The target was the CRISPR-associated endoribonuclease Cas6 from Candidatus Scybalomonas excrementavium.

Target sequence: MKENEIIVYEITTKVFLLEDLTVKRASTSIPYFVDSILVQDTIYKDFHGENKLKGYTTDLLYPMKKNGIYKKHEVYAFRIRTLDQKLAQYLLKNLSNHSIREMKGLVAEVHTIKKGLFEKLYTITPVIVKTQEHRYWKECLSLEEYEEQLKKNLWKKYRYFTGKEPDESLSIWDSLVLKNQGVIPFPYKNITLPGDKLEIFISNHEQAQEIAYMMLATGLGDLNSRGASFMGYRYR

Starting nanobody, numbered sequentially along the chain: EVQLVESGGGLVQAGGSLRLSCAASGSLTPLDTVGWYRQAPGKQRVVVASINALGEIYYSNSVKGRFTISRDNAKNTVYLQMNSLKPEDTAVYYCWLMNMSLDEYWGQGTQVTVSS

Predicted structure:
Amino acid sequence: MKENEIIVYEITTKVFLLEDLTVKRASTSIPYFVDSILVQDTIYKDFHGENKLKGYTTDLLYPMKKNGIYKKHEVYAFRIRTLDQKLAQYLLKNLSNHSIREMKGLVAEVHTIKKGLFEKLYTITPVIVKTQEHRYWKECLSLEEYEEQLKKNLWKKYRYFTGKEPDESLSIWDSLVLKNQGVIPFPYKNITLPGDKLEIFISNHEQAQEIAYMMLATGLGDLNSRGASFMGYRYR
Amino acid sequence: EVQLVESGGGLVQAGGSLRLSCAASGSLTPLDTVGWYRQAPGKQRVVVASINALGEIYYSNSVKGRFTISRDNAKNTVYLQMNSLKPEDTAVYYCWLMNMSLDEYWGQGTQVTVSS
Repeated sequence: MKENEIIVYEITTKVFLLEDLTVKRASTSIPYFVDSILVQDTIYKDFHGENKLKGYTTDLLYPMKKNGIYKKHEVYAFRIRTLDQKLAQYLLKNLSNHSIREMKGLVAEVHTIKKGLFEKLYTITPVIVKTQEHRYWKECLSLEEYEEQLKKNLWKKYRYFTGKEPDESLSIWDSLVLKNQGVIPFPYKNITLPGDKLEIFISNHEQAQEIAYMMLATGLGDLNSRGASFMGYRYR
Repeated sequence: EVQLVESGGGLVQAGGSLRLSCAASGSLTPLDTVGWYRQAPGKQRVVVASINALGEIYYSNSVKGRFTISRDNAKNTVYLQMNSLKPEDTAVYYCWLMNMSLDEYWGQGTQVTVSS
């Protein structure tokens, strides 16, 4: 059996809406819904801090409506991904019947995402890169610096979640493609942060593939537990 | 900010044992990843053992079966039990911690010298 092999757990959660929600409000309500479950646990209550890596990502509510409004008294679903089996089991047990003003948890199911040879990962929700004074990265970074900051983010996550040292001389991706023409607005507290839509073509070698798999749970860049950088993927 | 202070290094004969301790100035949480690195003269600092944020333990191939990492969160201390020491284990050993914010902290190091 392989030692220290990471496993991505995906929890699909069905919720019953108690109010009409715009996409913008839903994008903040989902992280709050999850946080309000986590604060009830002795270990996971420490996830509440703003600057803490929480090791999970959340999706948007689906199915998406054409008019951008989720309807009161309808059932929707969102996904949560994590590397932490104990967190996945805690969420599975506590999502049902948990309620906030906007929604009530109905049922949750968990499965693991199978490893495979990834061709690419792509953002379903925007990537956020924190810069000095919350400026959009193009105002203070070159594209090369932006890519390097993203690689460093992933190398730190790799050390944190695996306890192993990455070989930083090896590339994680063959190419990274910006897909957004203008910034993608990302609601965060009382402000809106500028995000990006990316396609990331993953290198073939083993370390890059392990980091890509990890990224499905950890996301890329910052604010991942706030819904940033929930990743889609395609196998080769 | 966390400060890390190693102790327990020294001179030992091959085949012997040492126990390193690393005291953290702040509270350790189960969500901190902790570990030990070492740097032999003229070589790069390399990971020896770690406990990740999920509680899983990693050992490098060179120490697997001989070294044991542990942590005592109540005492804010990380340990490295080193058995069956070899001259090639001679190095400065560094305590390492990475918190949930991806901040890294290093101790100043403690010398371990294994004589043949």

All structures and effects on binding were computed, and none was tested experimentally.

## Variant 1

All told, the p.Leu54Phe/p.Glu104Ala variant was predicted to bind about as strongly as its parent, the starting nanobody, which was retained. In CDR2, Phe54 kept leucine's contacts with target Leu83 and Asp84 and also reached Phe161. In CDR3, Ala104 gave up the salt bridge to target Arg159. A gain and a loss may have cancelled, or both may have mattered little.

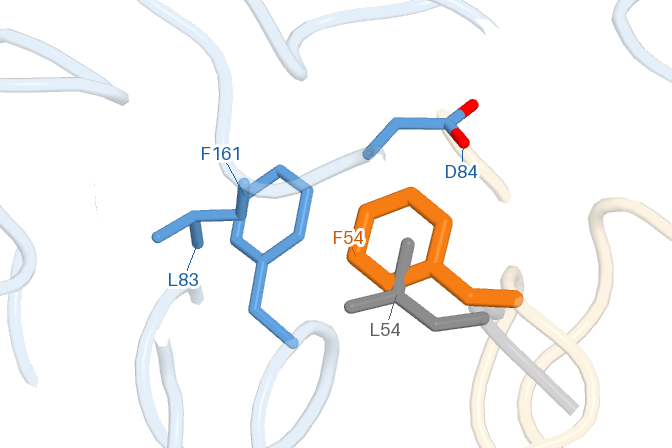
Binder p.Leu54Phe beside target Leu83, Asp84 and Phe161, with the old side chain gray, the new one orange and target residues blue. Each close-up shows one of several predicted models, with close polar atoms joined by dashes; the text follows the consensus of the predictions, so the two can differ.

## Variant 2

The binder was altered by p.Asn99Asp in CDR3. Its predicted grip was greatly loosened, and the mutation was discarded. Asn99 had only grazed target Tyr160, yet the aspartate variant could not be placed reliably on the target. So marginal a contact did not explain the loss, although the new charge may have disturbed the loop.

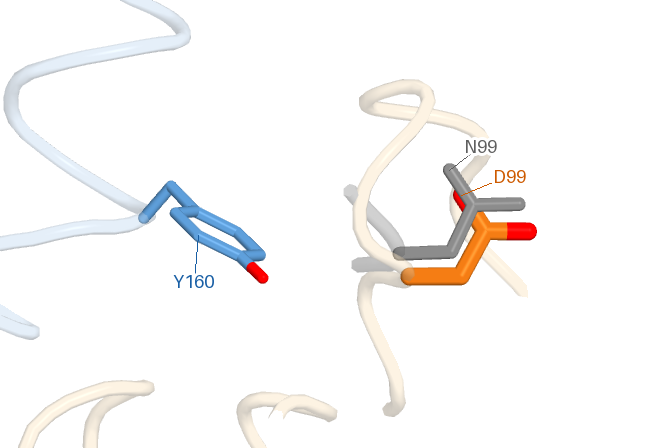
Binder p.Asn99Asp near target Tyr160.

## Variant 3

In the p.Leu54Phe/p.Tyr58Ser variant, the modeled interaction was weakened, so the parent was kept. Phe54 made the same contacts as in variant 1. Further along CDR2, Tyr58 had rested against target Lys164, whereas serine only brushed it and Glu3, Asn4 and Thr162. Losing an aromatic surface against lysine was a plausible cause, though the two mutations were not separated.

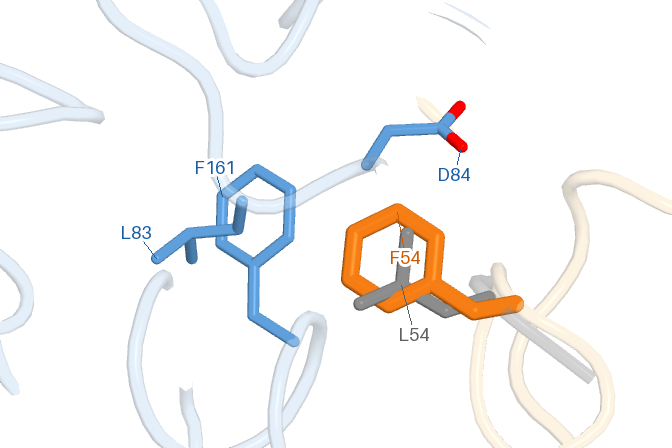
Binder p.Leu54Phe with target Leu83, Asp84 and Phe161.

## Variant 4

With p.Leu31Tyr and p.Met100Pro, predicted affinity rose, and this variant became the parent. In CDR1, Tyr31 preserved leucine's packing against target Ile43 and Phe47 and its backbone hydrogen bond to Tyr160. In CDR3, Pro100 kept the contact with target Lys52 and the main-chain hydrogen bond with Leu53, but lacked methionine's contact with Phe47 in this model. Tyrosine may have covered the hydrophobic patch better, or proline may have stiffened the loop; neither could be credited alone.

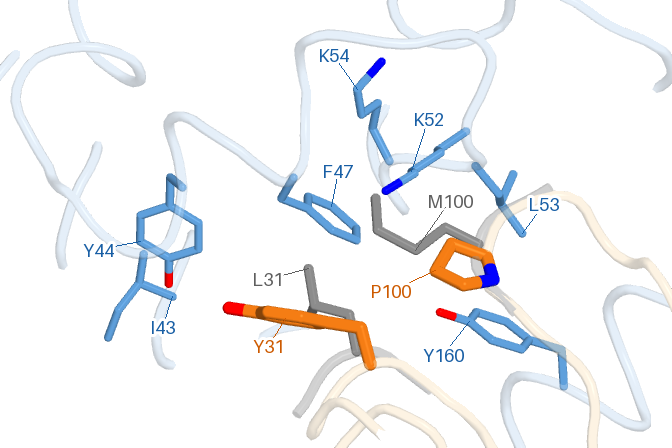
Binder p.Met100Pro and p.Leu31Tyr among target Ile43, Tyr44, Phe47, Lys52, Leu53 and Tyr160.

## Variant 5

When p.Pro100Asp was introduced into the parent, predicted binding declined sharply, and proline was retained. Pro100 had lain against target Lys52 and bonded to the Leu53 backbone; with aspartate, no dependable binding arrangement emerged. Despite the neighboring lysine, a carboxylate may have been costly to desolvate so close to the target's main chain.

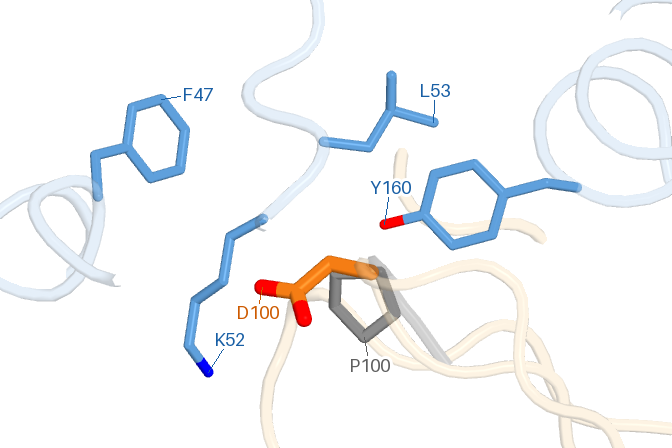
Binder p.Pro100Asp near target Phe47, Lys52, Leu53 and Tyr160.

## Variant 6

According to the modeling, p.Tyr58Asn probably impaired binding, and it was not kept. Asparagine formed hydrogen bonds to target Asn4 and the Thr162 backbone but abandoned the packing against Lys164. Binder Pro100 also lost contact with target Lys52. Together with variant 3, this suggested that the ring at position 58 was worth more than a small polar group, even one making new hydrogen bonds.

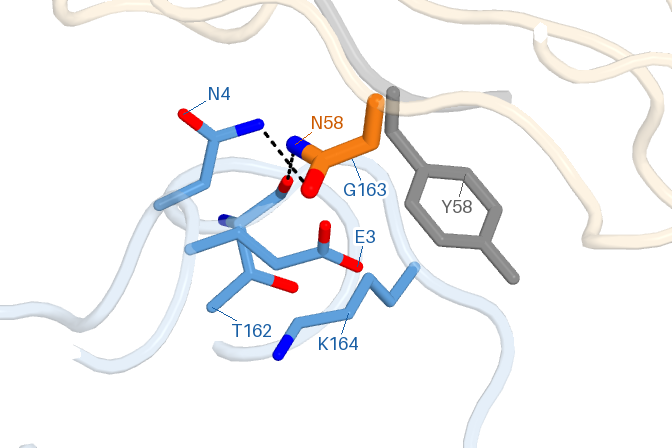
Binder p.Tyr58Asn among target Glu3, Asn4, Thr162, Gly163 and Lys164.

## Variant 7

All told, the p.Glu56Thr variant was predicted to bind more strongly, and it became the parent. At this CDR2 position, both glutamate and threonine made only glancing contact with target Asn4, but nearby binder Leu54 gained packing against target Phe161. The benefit may have been indirect, through a better-seated loop or removal of a negative charge near the target's acidic N-terminal segment.

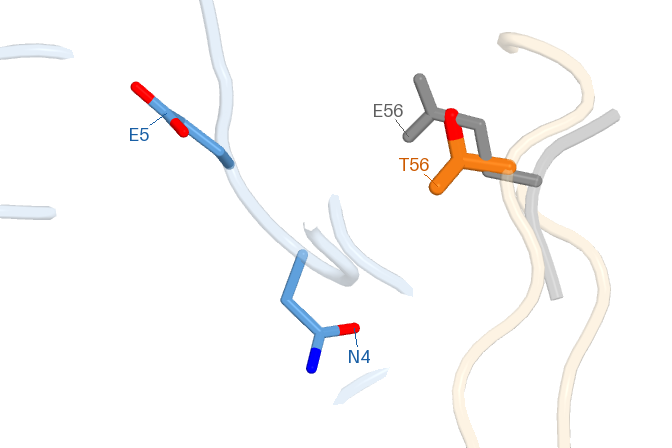
Binder p.Glu56Thr beside target Asn4 and Glu5.

## Variant 8

The binder was altered by p.Ala53Pro in CDR2. Its computed grip was loosened, and alanine was retained. Proline still lay against target Tyr160, but the flanking binder residues Asn52 and Leu54 lost packing against target Thr162 and Phe161, respectively. Binder Tyr31 gained a hydrogen bond to the target Ile43 backbone, apparently without compensating. Proline's constrained backbone may have distorted CDR2.

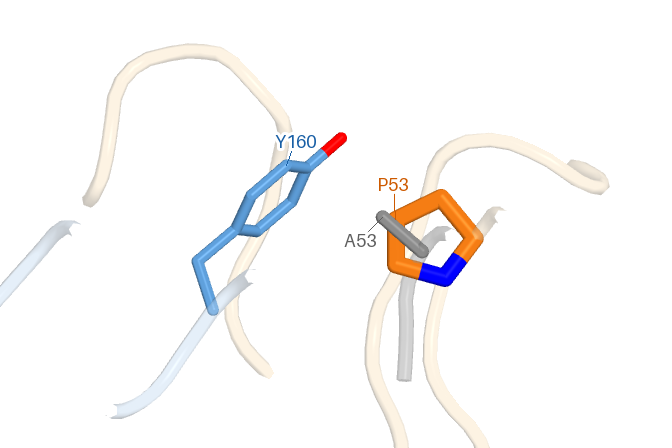
Binder p.Ala53Pro against target Tyr160.

## Variant 9

In the p.Pro100Gln variant, the predicted interaction was essentially preserved, and the parent was unchanged. Glutamine lacked the contact with target Phe47 that proline made in this parent. It kept Lys52 and the main-chain bond with Leu53, adding packing and further hydrogen bonding to the latter. Elsewhere, binder Tyr31 lost target Ile43, and binder Leu102 lost target Lys157. Position 100 thus appeared to accept varied neutral residues that maintained the backbone pairing.

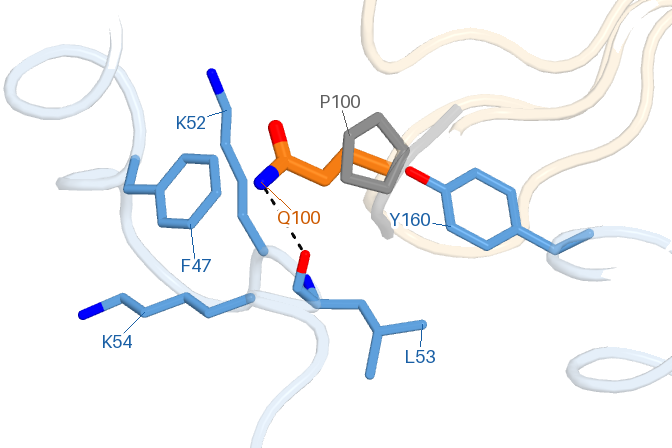
Binder p.Pro100Gln among target Phe47, Lys52, Leu53, Lys54 and Tyr160.

## Variant 10

With p.Tyr31Ser and p.Thr33Lys, both in CDR1, predicted affinity fell steeply, and neither was carried forward. In the parent, Tyr31 covered target Ile43, Tyr44 and Phe47, while Thr33 nestled against Tyr160 and hydrogen-bonded to its backbone. The variant yielded no trustworthy complex. Serine would have removed hydrophobic cover, and lysine may have crowded threonine's site; either could have been responsible.

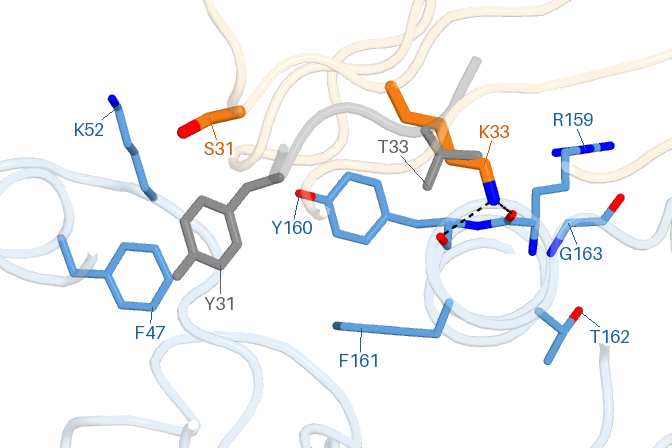
Binder p.Tyr31Ser and p.Thr33Lys near target Phe47, Lys52 and Arg159 through Gly163.

## Variant 11

When p.Met98Ile was introduced into the parent, predicted binding held steady, and methionine was kept. Both CDR3 side chains lay against target Lys156 and Tyr160, suggesting that either hydrophobic shape sufficed. Binder Tyr31 gained a hydrogen bond to the target Ile43 backbone and binder Pro100 reached target Tyr160, while binder Leu54 lost target Phe161.

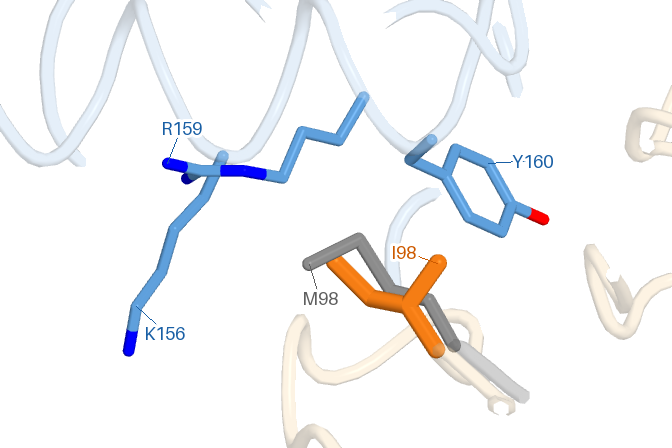
Binder p.Met98Ile beside target Lys156, Arg159 and Tyr160.

## Variant 12

Together, p.Thr33Phe and p.Ile57Lys probably impaired binding severely, as modeled, and both were dropped. The position of the variant on the target was uncertain. Phenylalanine could not supply threonine's side-chain hydrogen bond to the target Tyr160 backbone and may have been too bulky. Ile57, in CDR2, had merely skimmed target Asn4 in this parent, making position 33 the likelier cause, although an effect of lysine was not excluded.

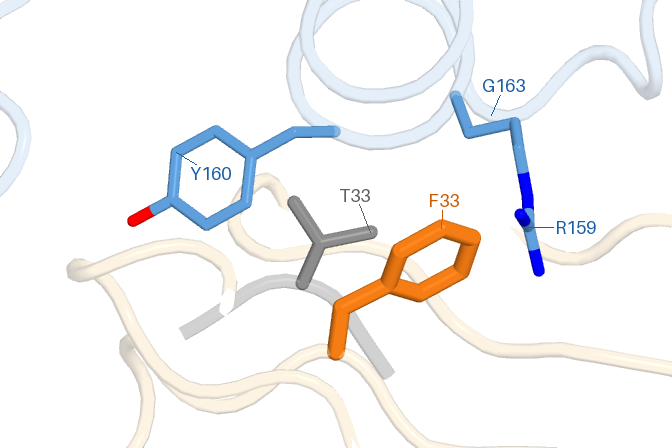
Binder p.Thr33Phe near target Arg159, Tyr160 and Gly163.

## Variant 13

All told, the p.Ala53Trp variant was predicted to bind much as the parent did, and it was not adopted. Tryptophan extended beyond alanine's contact with target Tyr160 to Gly55, Leu83 and Phe161, and hydrogen-bonded to the Phe161 backbone. However, binder Asn52 lost packing against target Phe161 and Thr162, and binder Leu54 lost target Leu83. The site had room for bulk, but the ring seemed largely to take over its neighbors' contacts.

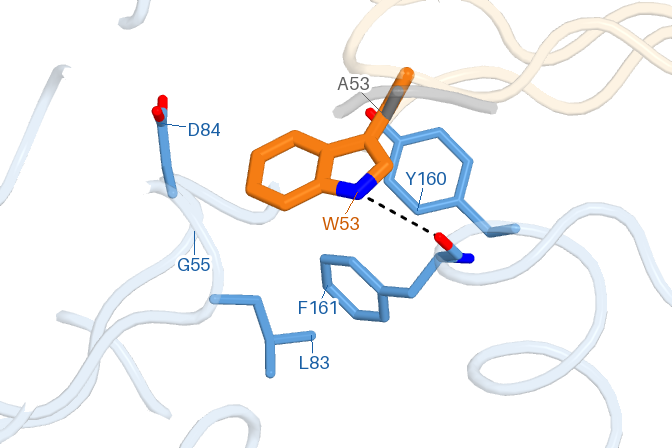
Binder p.Ala53Trp among target Gly55, Leu83, Asp84, Tyr160 and Phe161.

## Variant 14

The binder was altered by p.Thr33Asp. Its predicted grip was greatly loosened, and threonine was retained. No reliable docked arrangement was obtained. Unlike threonine's hydroxyl, a carboxylate cannot donate a hydrogen bond to the backbone carbonyl of target Tyr160. This single mutation showed that position 33 was sensitive by itself, consistent with variants 10 and 12.

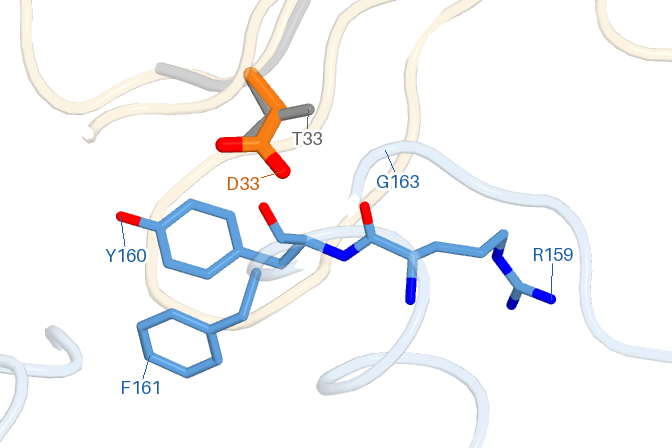
Binder p.Thr33Asp, laid onto the parent's pose, near target Arg159, Tyr160, Phe161 and Gly163.

## Final design

The best design was variant 7, carrying p.Leu31Tyr, p.Glu56Thr and p.Met100Pro. It was predicted to bind far better than the starting nanobody, with a confidently modeled interface.

Final sequence: EVQLVESGGGLVQAGGSLRLSCAASGSLTPYDTVGWYRQAPGKQRVVVASINALGTIYYSNSVKGRFTISRDNAKNTVYLQMNSLKPEDTAVYYCWLMNPSLDEYWGQGTQVTVSS

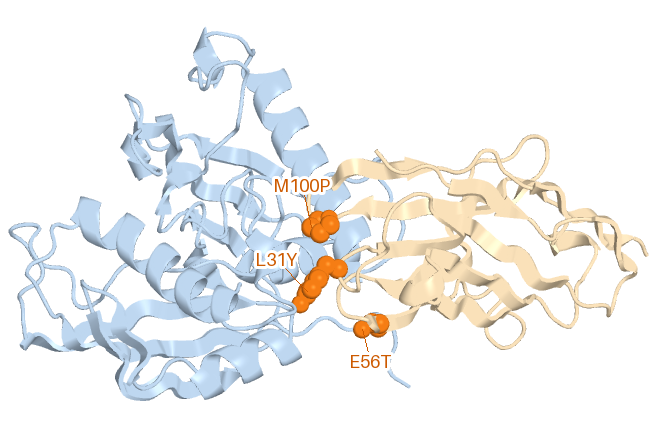
The final complex, with the target pale blue, the binder pale orange and side chains differing from the start as orange spheres.

The predictions favored a binder built around target Tyr160 and the adjoining residues. Binder position 33 appeared to need a small hydrogen-bond donor, threonine, while hydrophobic residues at 53, 98 and 102 surrounded the target tyrosine. Binder Ser50 and Asn52 bonded to the neighboring target backbone, and Leu54 covered target Leu83 and Phe161. Charged target residues were met by binder Tyr37 (Glu165), Lys64 (Glu3), and Trp96 and Glu104 (Arg159). Of these, only Glu104 was varied, and its loss was tolerated alongside p.Leu54Phe.

The models also favored tyrosine at binder position 58 against target Lys164, threonine over glutamate at 56, and tyrosine at 31, over the target Ile43/Tyr44/Phe47 patch, combined with proline or glutamine at 100, paired with the target Leu53 backbone. They disfavored aspartate at 33, 99 or 100, proline at 53, small polar residues at 58, and probably any large side chain at 33. Added contacts brought no predicted benefit when existing packing was lost in exchange.